# Designing an antibody against a phosphotransferase system EIIB domain

The target is a phosphotransferase system EIIB component type 2/3 domain-containing protein from Eubacteriales.

Target sequence: MLKIIVVCGMGLGSSHYISMNVIDILKSHEIHANVENCDLLSAFSKEGHIFIGADYFMEQLEDQPFKVCLDDLFDKEELEKKLLEAVDSFYESN

Starting antibody Fv, numbered sequentially along each chain: VH: QVQLQQSGAEVKKPGESLKISCKGSGYSFTDFALGWVRQMPGKGLEWMGIISPDESSTRYSPSFQGQVTISADKSISTAYMQWSSLKASDTAMYYCARNPFEPYSSRGYHPDLVMDIWGQGTMVTVSS VL: DIQMTQSPSTLSASVGDRVTITCRASQSIKNYLAWYQQKPGKAPKLLIYQASTLESGVPSRFSGSESGTEFTLTISSLQPDDFATYYCQQDRLIPHTFGQGTKLEIK

Predicted starting complex, target first:
């Protein structure tokens, strides 16, 4: 099963918002995945297929090959486009 | 008012253990990371490591990995640094500092790992 | 690890002078650069983050700029209260290394 890790800083706001939008996008495209949240520090030890977060956080995760780097955390169109590209890219490299 | 209150100065001998504390108040403790910085006498600032109190996740500078343990007890809004066996070279001022988070920026956000509020420091002296 | 090279090590200046302190990163850190002020016997204080954004409550005579991997802290008109040691720090990649510091001495 596809495992998606939403990486954020401290606090509940942006992590919750991004995760809800990820789940909604995956559901609307009939993509089955497990979506999990964590902070940046936990992300260094997480196992996952796709990592999503702000560019600052994603750049700290240098060794992860499938990353969704968000410029605007509240832009659903950006998230959808980049998430679907990452999902396609992941399955093509499988 | 956001504050970080550190435990008092310590005078120890080589080989002794030590645990120093950093208590946060005036903010939601689990919404921010806490970083630790060493300053040896007459020297500059050295980044030691960082903890997320909510998840108890840590990262260390390679220079300090395995030398100290960073931990937190979020139920009392307190982070800790501890040594199992102090060395004379551990003599230094130790600061904790809060790393702010800005979760709602529509143009991006401020880095969470910038140190906006600092504790007053804990002087640790290790001599035989 | 990213090395932060700060210069000069010591700077002497008079009240009213314009002073500039430089920090160079060993690789690109984008704008993830902060400046701190530390007075003797006190904890450091955040002045500037994201290379050029002034922290709340910091006097407008302080400013920061960047060009490639070179970052500058500028004090437009030095005041007596500005006697301190200044540190840069990169926060792009862990470990979040500091520069070695610049001691600003007022004549």
């Amino acid at each position: 099963m596809l495992k998606i890790i939403v990486v954020c800083g401290m606090g509940l706001g942006s992590s919750h918002y991004i995760s809800m939008n990820v789940i909604d996008i995956l559901k609307s495209h009939e993509i089955h995945a497990n979506v999990e949240n964590c902070d940046l520090l936990s992300a260094f030890s997480k196992e996952g297929h796709i990592f999503i977060g702000a560019d600052y956080f994603m750049e700290q995760l240098e060794d992860q090959p499938f990353k969704v780097c968000l410029d605007d955390l509240f832009d659903k169109e950006e998230l959808e486009k980049k998430l679907l590209e990452a999902v396609d890219s992941f399955y093509e490299s499988n | 008012q956001v504050q970080l209150q550190q435990s008092g100065a310590e005078v120890k001998k080589p080989g002794e253990s030590l645990k120093i504390s950093c208590k946060g108040s005036g903010y939601s403790f689990t919404d921010f990371a806490l970083g630790w910085v060493r300053q040896m006498p007459g020297k500059g600032l050295e980044w030691m490591g960082i903890i997320s109190p909510d998840e108890s996740s840590t990262r260390y500078s390679p220079s300090f990995q395995g030398q100290v343990t960073i931990s937190a007890d979020k139920s009392i809004s307190t982070a800790y640094m501890q040594w199992s066996s102090l060395k004379a070279s551990d003599t230094a001022m130790y600061y904790c500092a809060r790393n702010p988070f800005e979760p709602y920026s529509s143009r991006g956000y401020h880095p969470d790992l910038v140190m906006d509020i600092w504790g007053q420091g804990t002087m640790v002296t290790v001599s035989s | 690890d990213i090395q932060m090279t700060q210069s000069p090590s010591t700077l002497s200046a008079s009240v009213g002078d314009r002073v500039t302190i430089t920090c160079r990163a060993s690789q690109s850190i984008k704008n993830y650069l902060a400046w701190y002020q530390q007075k003797p016997g006190k904890a450091p204080k955040l002045l500037i983050y994201q290379a050029s954004t002034l922290e709340s409550g910091v006097p407008s005579r302080f400013s920061g700029s960047e060009s490639g991997t070179e970052f500058t802290l500028t004090i437009s008109s030095l005041q007596p209260d500005d006697f301190a040691t200044y540190y840069c720090q990169q926060d792009r990649l862990i470990p979040h290394t500091f520069g070695q510091g610049t001691k600003l001495e007022i004549k």

Every structure and binding outcome described here is a computational prediction, not a measurement.

## CDR-H2, CDR-H3 and CDR-L1

What does VH E55Y/G108R do to the starting design? VH E55 hydrogen-bonds to target S42 and the D39 backbone, despite sharing D39's charge, while VH G108 grazes target D71.

Result: It is predicted to bind worse. No reliable pose emerges to show why, and the starting design remains the current lead.

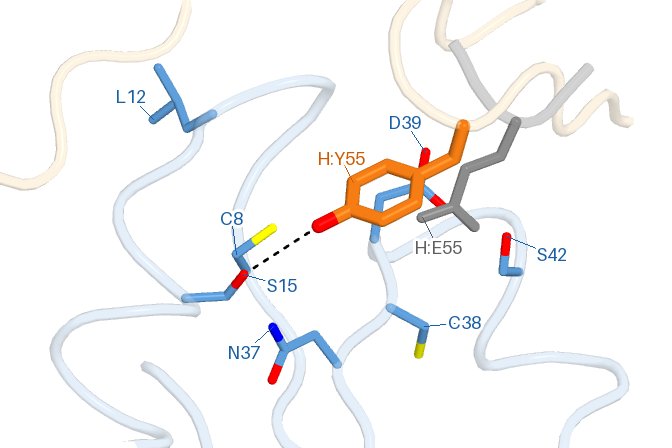
VH E55Y is shown near target C38, D39 and S42, with the old side chain gray, the new one orange and target residues blue. Only one of the repeated predictions is pictured each time, with dashes for its possible hydrogen bonds; the discussion ignores those that don't recur across predictions.

How does VH S52N/G108R fare? VH S52 lies against target M10 and hydrogen-bonds to D39, and the second mutation again replaces the glycine near target D71.

Result: Predicted affinity is higher, and this becomes the current lead. VH N52 keeps both contacts, R108 finds no steady partner, and E55 loses its hydrogen bonds. The longer amide may suit position 52, but the contacts do not clearly explain the gain.

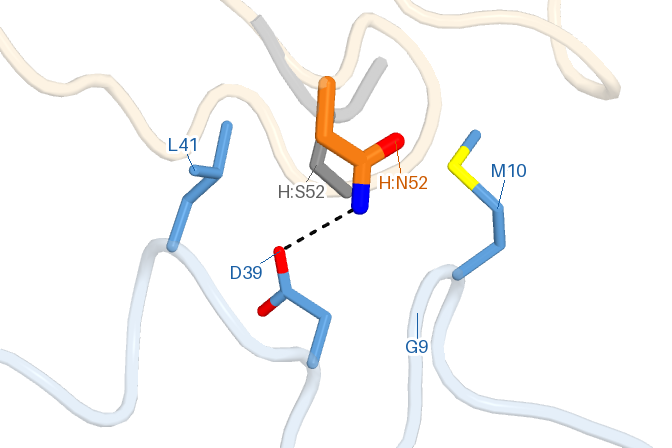
VH S52N is shown with target G9, M10, D39 and L41.

What follows from VH P111G with VL K30R? The proline rests on target Y56 and F57, and the lysine forms a salt bridge with target E59.

Result: Predicted binding is about the same, so neither mutation is kept. VH G111 loses the aromatic contacts, while VL R30 pairs with both target D55 and E59. The two effects may cancel.

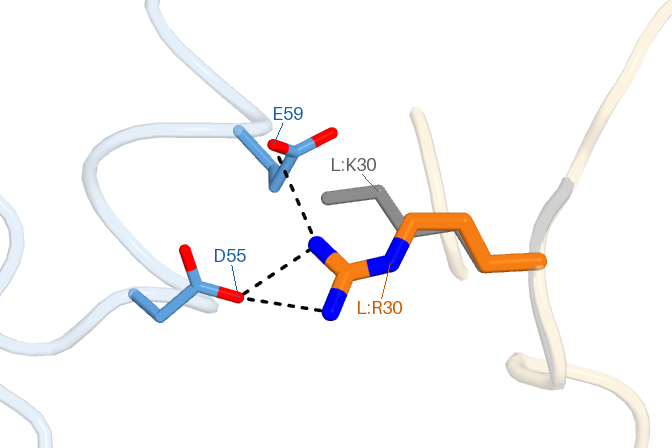
VL K30R is shown with target D55 and E59, the old binder overlaid on the new pose.

What about VH E55S/R59D? In the current lead, VH E55 touches target D39, and VH R59 lies across target L41 and F44.

Result: The pair is predicted to diminish binding sharply, and the pose is uncertain. A short, charged aspartate may be a poor substitute for arginine's long stem on this hydrophobic patch.

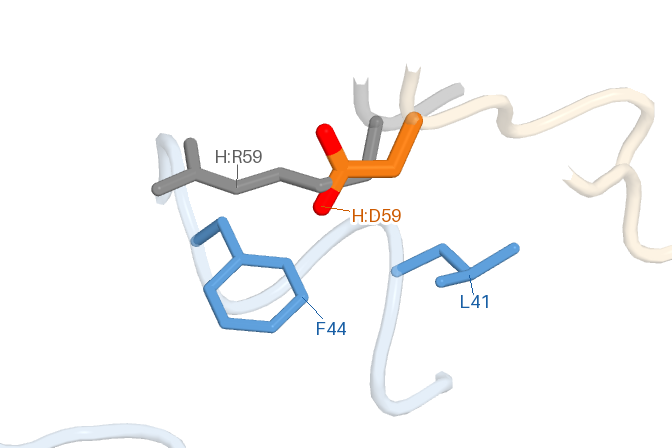
VH R59D is shown with target L41 and F44.

What happens with VH N52Q/S57N and VL K30R? VH N52 and S57 both hydrogen-bond to target D39, and between them touch M10, L41 and S42. VL K30 pairs with target E59.

Result: This design is far less likely to bind, by the model, and has no trustworthy pose. VL K30R appeared earlier without a net loss, so suspicion falls on the two larger side chains crowding target D39.

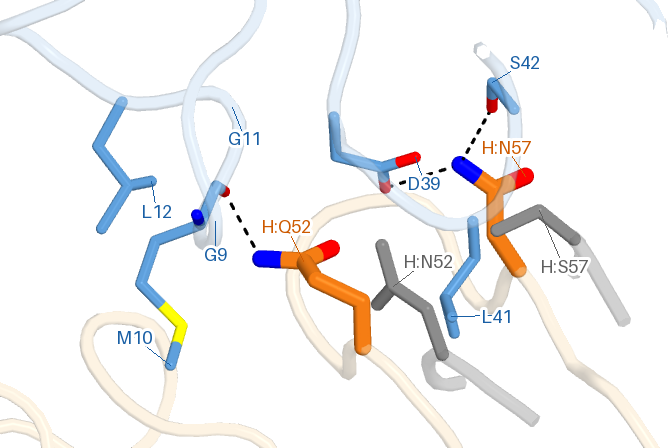
VH N52Q/S57N is shown with target M10, D39, L41 and S42.

Where does VH N52D/P111V lead? The asparagine touches target M10 and hydrogen-bonds to D39, while the proline contacts target Y56 and F57.

Result: Predicted affinity is lower. VH D52 trades the hydrogen bond for a negative charge beside target D39, which probably repels it. VH V111 retains only target F57 and may share the blame.

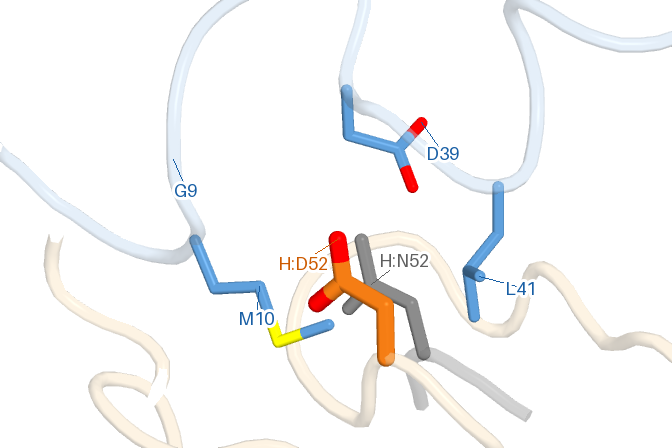
VH N52D is shown with target G9, M10, D39 and L41.

## The loops facing target Y56 and F74

What is the effect of VL D91N/H96W in CDR-L3? VL D91 hydrogen-bonds through its backbone to target Y56, which VL H96 only brushes.

Result: The pair is predicted to boost binding and is carried forward. VL N91 keeps the backbone bond, and W96 adds a hydrogen bond to target Y56. That bond could help, as could shedding a negative charge near an acidic target.

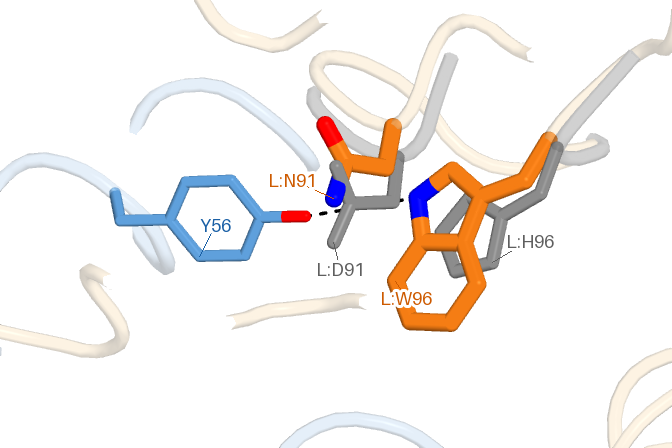
VL D91N/H96W is shown with target Y56.

How does VH S106G/D112L compare? Neither of these CDR-H3 residues has a steady contact with the target.

Result: It is predicted to bind better and becomes the current lead. VH G106 just reaches target F74, and L112 makes no lasting contact, so direct interactions explain little. A change in loop shape or the removal of another negative charge may be responsible.

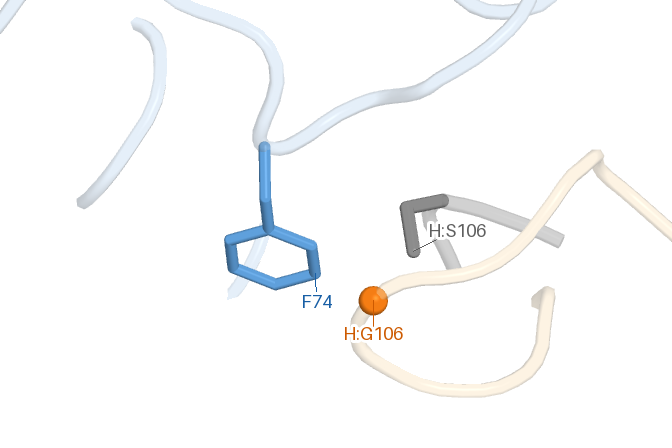
VH S106G is shown with target F74, the old binder overlaid on the new pose.

What comes of VH G106V/L113P? The glycine skims target F74, and the leucine sits against target Y56.

Result: Predicted affinity is essentially unchanged, and the current lead stays. VH V106 has no steady contact, but P113 still meets target Y56, suggesting that either nonpolar residue can serve there.

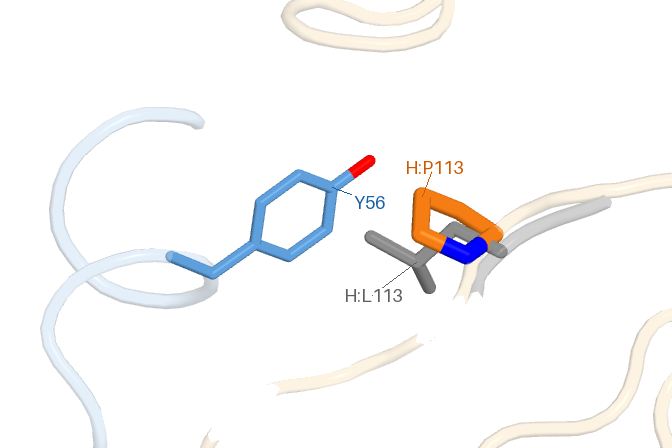
VH L113P is shown with target Y56.

## The surface around target M10 and D39

What does VH D31M/S57N do? VH D31 lightly touches target M10 and L12. VH S57 hydrogen-bonds to target D39 and fits against L41 and S42.

Result: The design is far inferior by the score. VH M31 contacts target L12, and N57 hydrogen-bonds to target D39 and S42 but leaves L41. VH Y109 also loses target A54 and F57. The larger residue at 57 may shift the binder, though VH D31M could contribute.

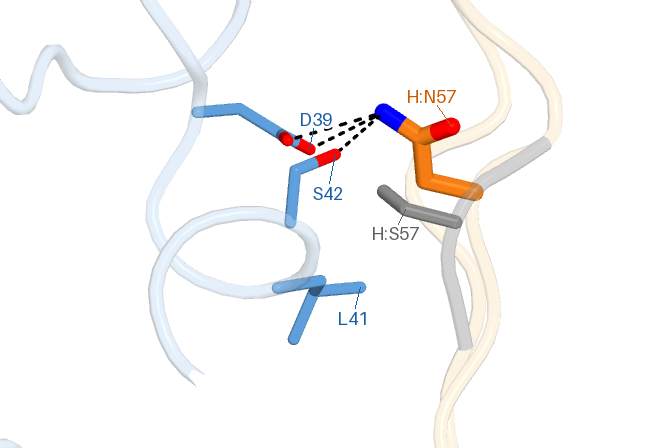
VH S57N is shown with target D39, L41 and S42.

What about VH N52I/E102S? VH N52 by now hydrogen-bonds to the target's M10 backbone as well as D39, while VH E102 has no steady partner.

Result: Predicted affinity falls a long way. VH I52 touches target M10, D39 and L41 but makes neither hydrogen bond, and S102 stays unengaged. Nonpolar contact probably cannot replace the amide's bonds.

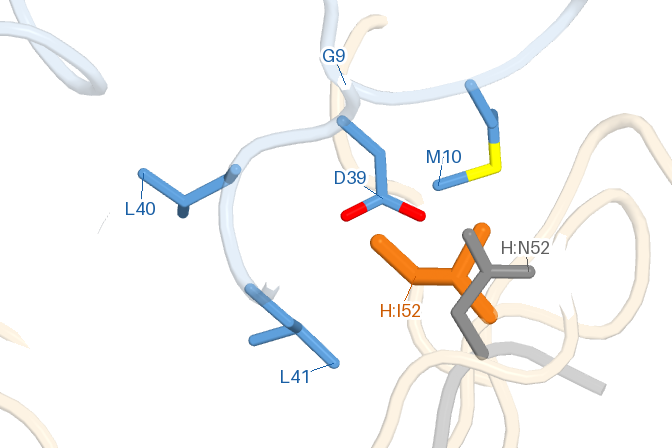
VH N52I is shown with target M10, D39 and L41.

How does VH N52H with VL R92H fare? The asparagine links target M10 and D39. The arginine forms a salt bridge with target E59 and a backbone hydrogen bond to Q60.

Result: This design is predicted to bind much worse. VH H52 keeps the bond to target D39 but loses the one to the M10 backbone. VL H92 holds target Q60 but exchanges the salt bridge for a hydrogen bond. Either loss could matter.

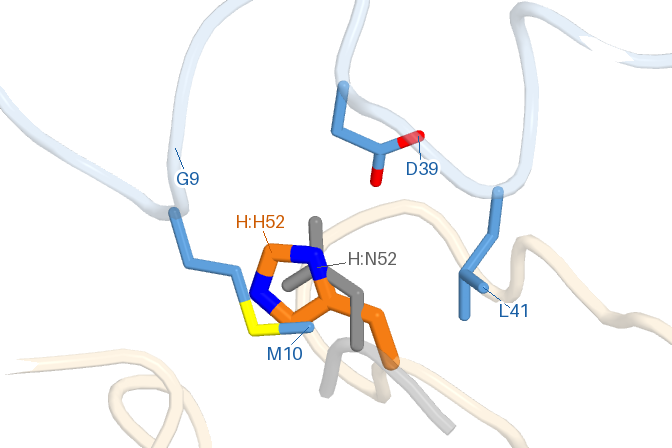
VH N52H is shown with target G9, M10, D39 and L41.

What happens when VH N52D is paired with VL W96F? The asparagine hydrogen-bonds to target M10 and D39, and the tryptophan to target Y56.

Result: By the model, binding is much less likely. All three hydrogen bonds disappear, VH D52 again sets like charges together at target D39, and VL F96 only grazes target Y56 and Q60. The repeated decline with VH N52D hints that an acid is unwelcome here.

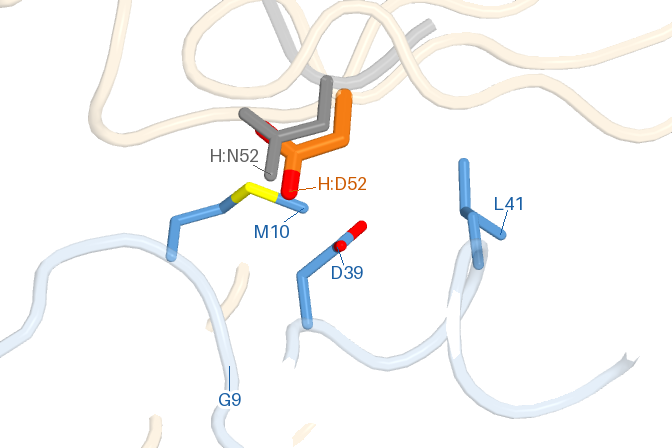
VH N52D is shown beside target M10, D39 and L41.

## CDR-H1 and the other loops

What follows from VH F32Y/P103S with VL I94L? VH F32 brushes target M10, and VH P103 has no steady contact. VL I94 rests on target F44 and hydrogen-bonds through its backbone to Q60.

Result: Predicted affinity is much higher, making this the current lead. The mutated positions keep their contacts, and VL W96 even loses its bond to target Y56. The gains lie elsewhere in CDR-H3: VH E102 bonds to the target's G9 backbone, VH R107 forms a backbone-to-backbone bond with target L73, and VH R108 reaches target D71. Removing the proline may let the loop settle, but no design isolates that mutation.

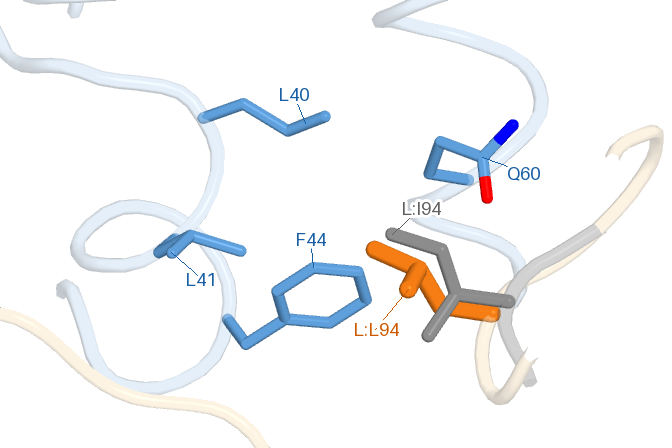
VL I94L is shown with target L40, L41, F44 and Q60.

What is the effect of VH A33P/R108P? The alanine is in slight contact with target M10, and the arginine now forms a salt bridge with target D71.

Result: The pair is predicted to diminish binding greatly. VH P33 presses on target M10, but P108 loses D71, and VH Y104 lets go of target S14 and L73. Beyond the missing salt bridge, the prolines may distort their loops.

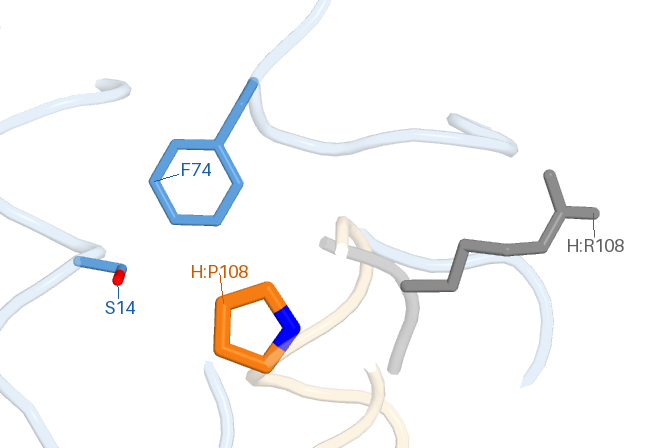
VH R108P is shown with target S14 and F74, the old binder overlaid on the new pose.

How does VH Y32M/R59S/P111T compare? The tyrosine grazes target M10, the arginine covers target F44, and the proline meets target Y56.

Result: By the score, it is greatly inferior. VH M32 still grazes target M10, but S59 only skims target L41 and T111 has no steady contact. VH N52 also loses its bond to the M10 backbone. Uncovering two target aromatics is a plausible cause, although VH P111G earlier came with no net loss.

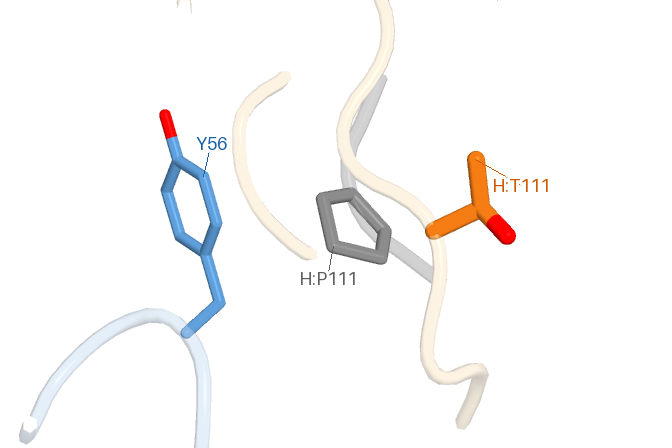
VH P111T is shown with target Y56.

What comes of VH S57A/R108Y with VL L93I? The serine hydrogen-bonds to target D39 and touches L41 and S42, the arginine pairs with target D71, and the leucine lies against target Q60.

Result: Predicted affinity is far lower. VH A57 keeps target L41 and S42 but has no hydroxyl for D39. VH Y108 touches target D72 without a salt bridge, and VL I93 makes only glancing contacts. Losing partners for two target aspartates probably contributes.

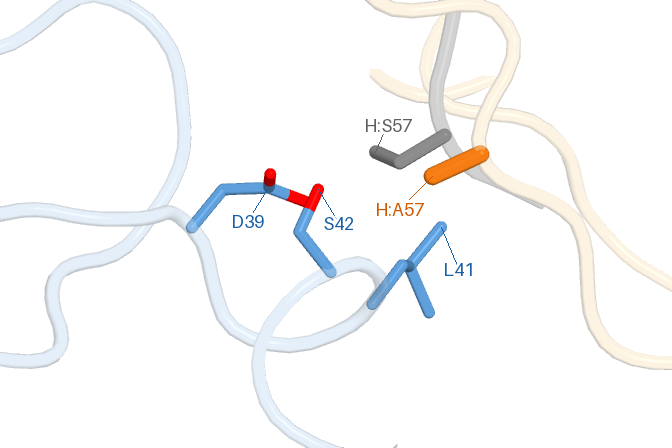
VH S57A is shown with target D39, L41 and S42.

What does VH I51P with VL K30T do? The isoleucine hardly reaches target L41, while the lysine forms a salt bridge with target E59.

Result: It is predicted to bind far worse, with no dependable pose. Proline may disrupt the strand entering CDR-H2, and threonine cannot supply lysine's positive charge.

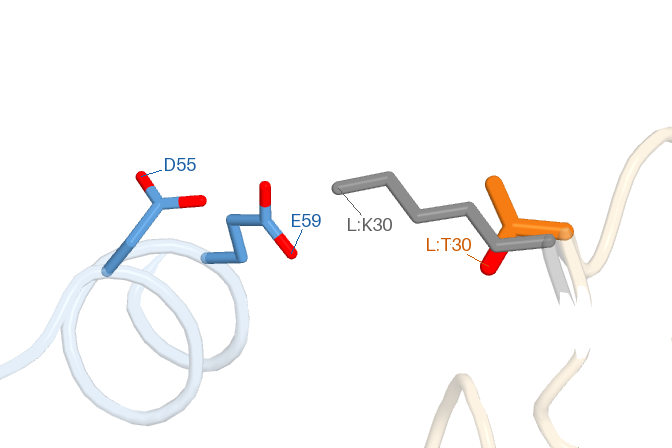
VL K30T is shown with target D55 and E59, the variant overlaid on the earlier design's pose.

## The whole interface

The best design carries VH F32Y/S52N/P103S/S106G/G108R/D112L and VL D91N/I94L/H96W. It is predicted to bind far better than the starting design, with a confidently modelled interface.

Final sequence: VH: QVQLQQSGAEVKKPGESLKISCKGSGYSFTDYALGWVRQMPGKGLEWMGIINPDESSTRYSPSFQGQVTISADKSISTAYMQWSSLKASDTAMYYCARNPFESYSGRRYHPLLVMDIWGQGTMVTVSS VL: DIQMTQSPSTLSASVGDRVTITCRASQSIKNYLAWYQQKPGKAPKLLIYQASTLESGVPSRFSGSESGTEFTLTISSLQPDDFATYYCQQNRLLPWTFGQGTKLEIK

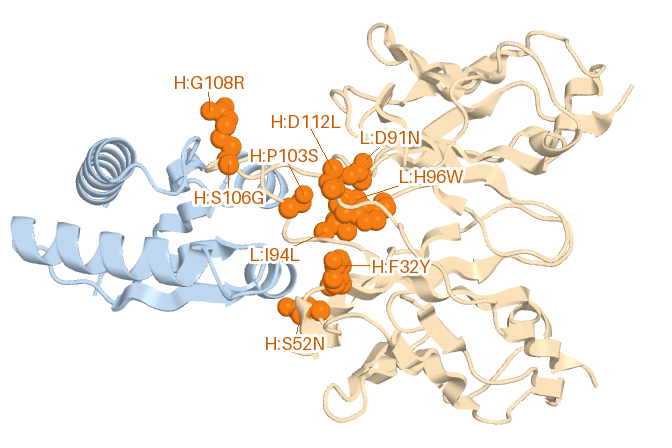
The final complex is shown with the target pale blue, the binder pale orange and the side chains that differ from the start as orange spheres.

What does this target want from a binder? Because mutations were made in groups, the evidence for any one position is indirect. Around target M10 and D39, the predictions favor compact hydrogen-bond donors: asparagine at VH 52 and serine at VH 57. VH E102 adds bonds to the target's G9 and M10 backbone.

On the acidic patches, they favor positive side chains, with VH R107 and R108 at target D72 and D71, and VL K30 and R92 at target E59.

The hydrophobic surfaces are best covered, in the model, by nonpolar or long side chains. VH F101 and I50 meet target L41, VH R59 and VL L94 cover target F44, and VH Y109, P111 and L113 join VL Y32 around target Y56.

The predictions argue against acidic or larger residues at VH 52, enlarging VH 57 or removing its hydroxyl, shortening VH 59, and giving up salt bridges. Replacing VH E55 is also doubtful despite its charge, as is proline at VH 33, 51 or 108. Positions with little direct contact remain worth varying, especially in CDR-H3, where they may govern how the loop meets the target.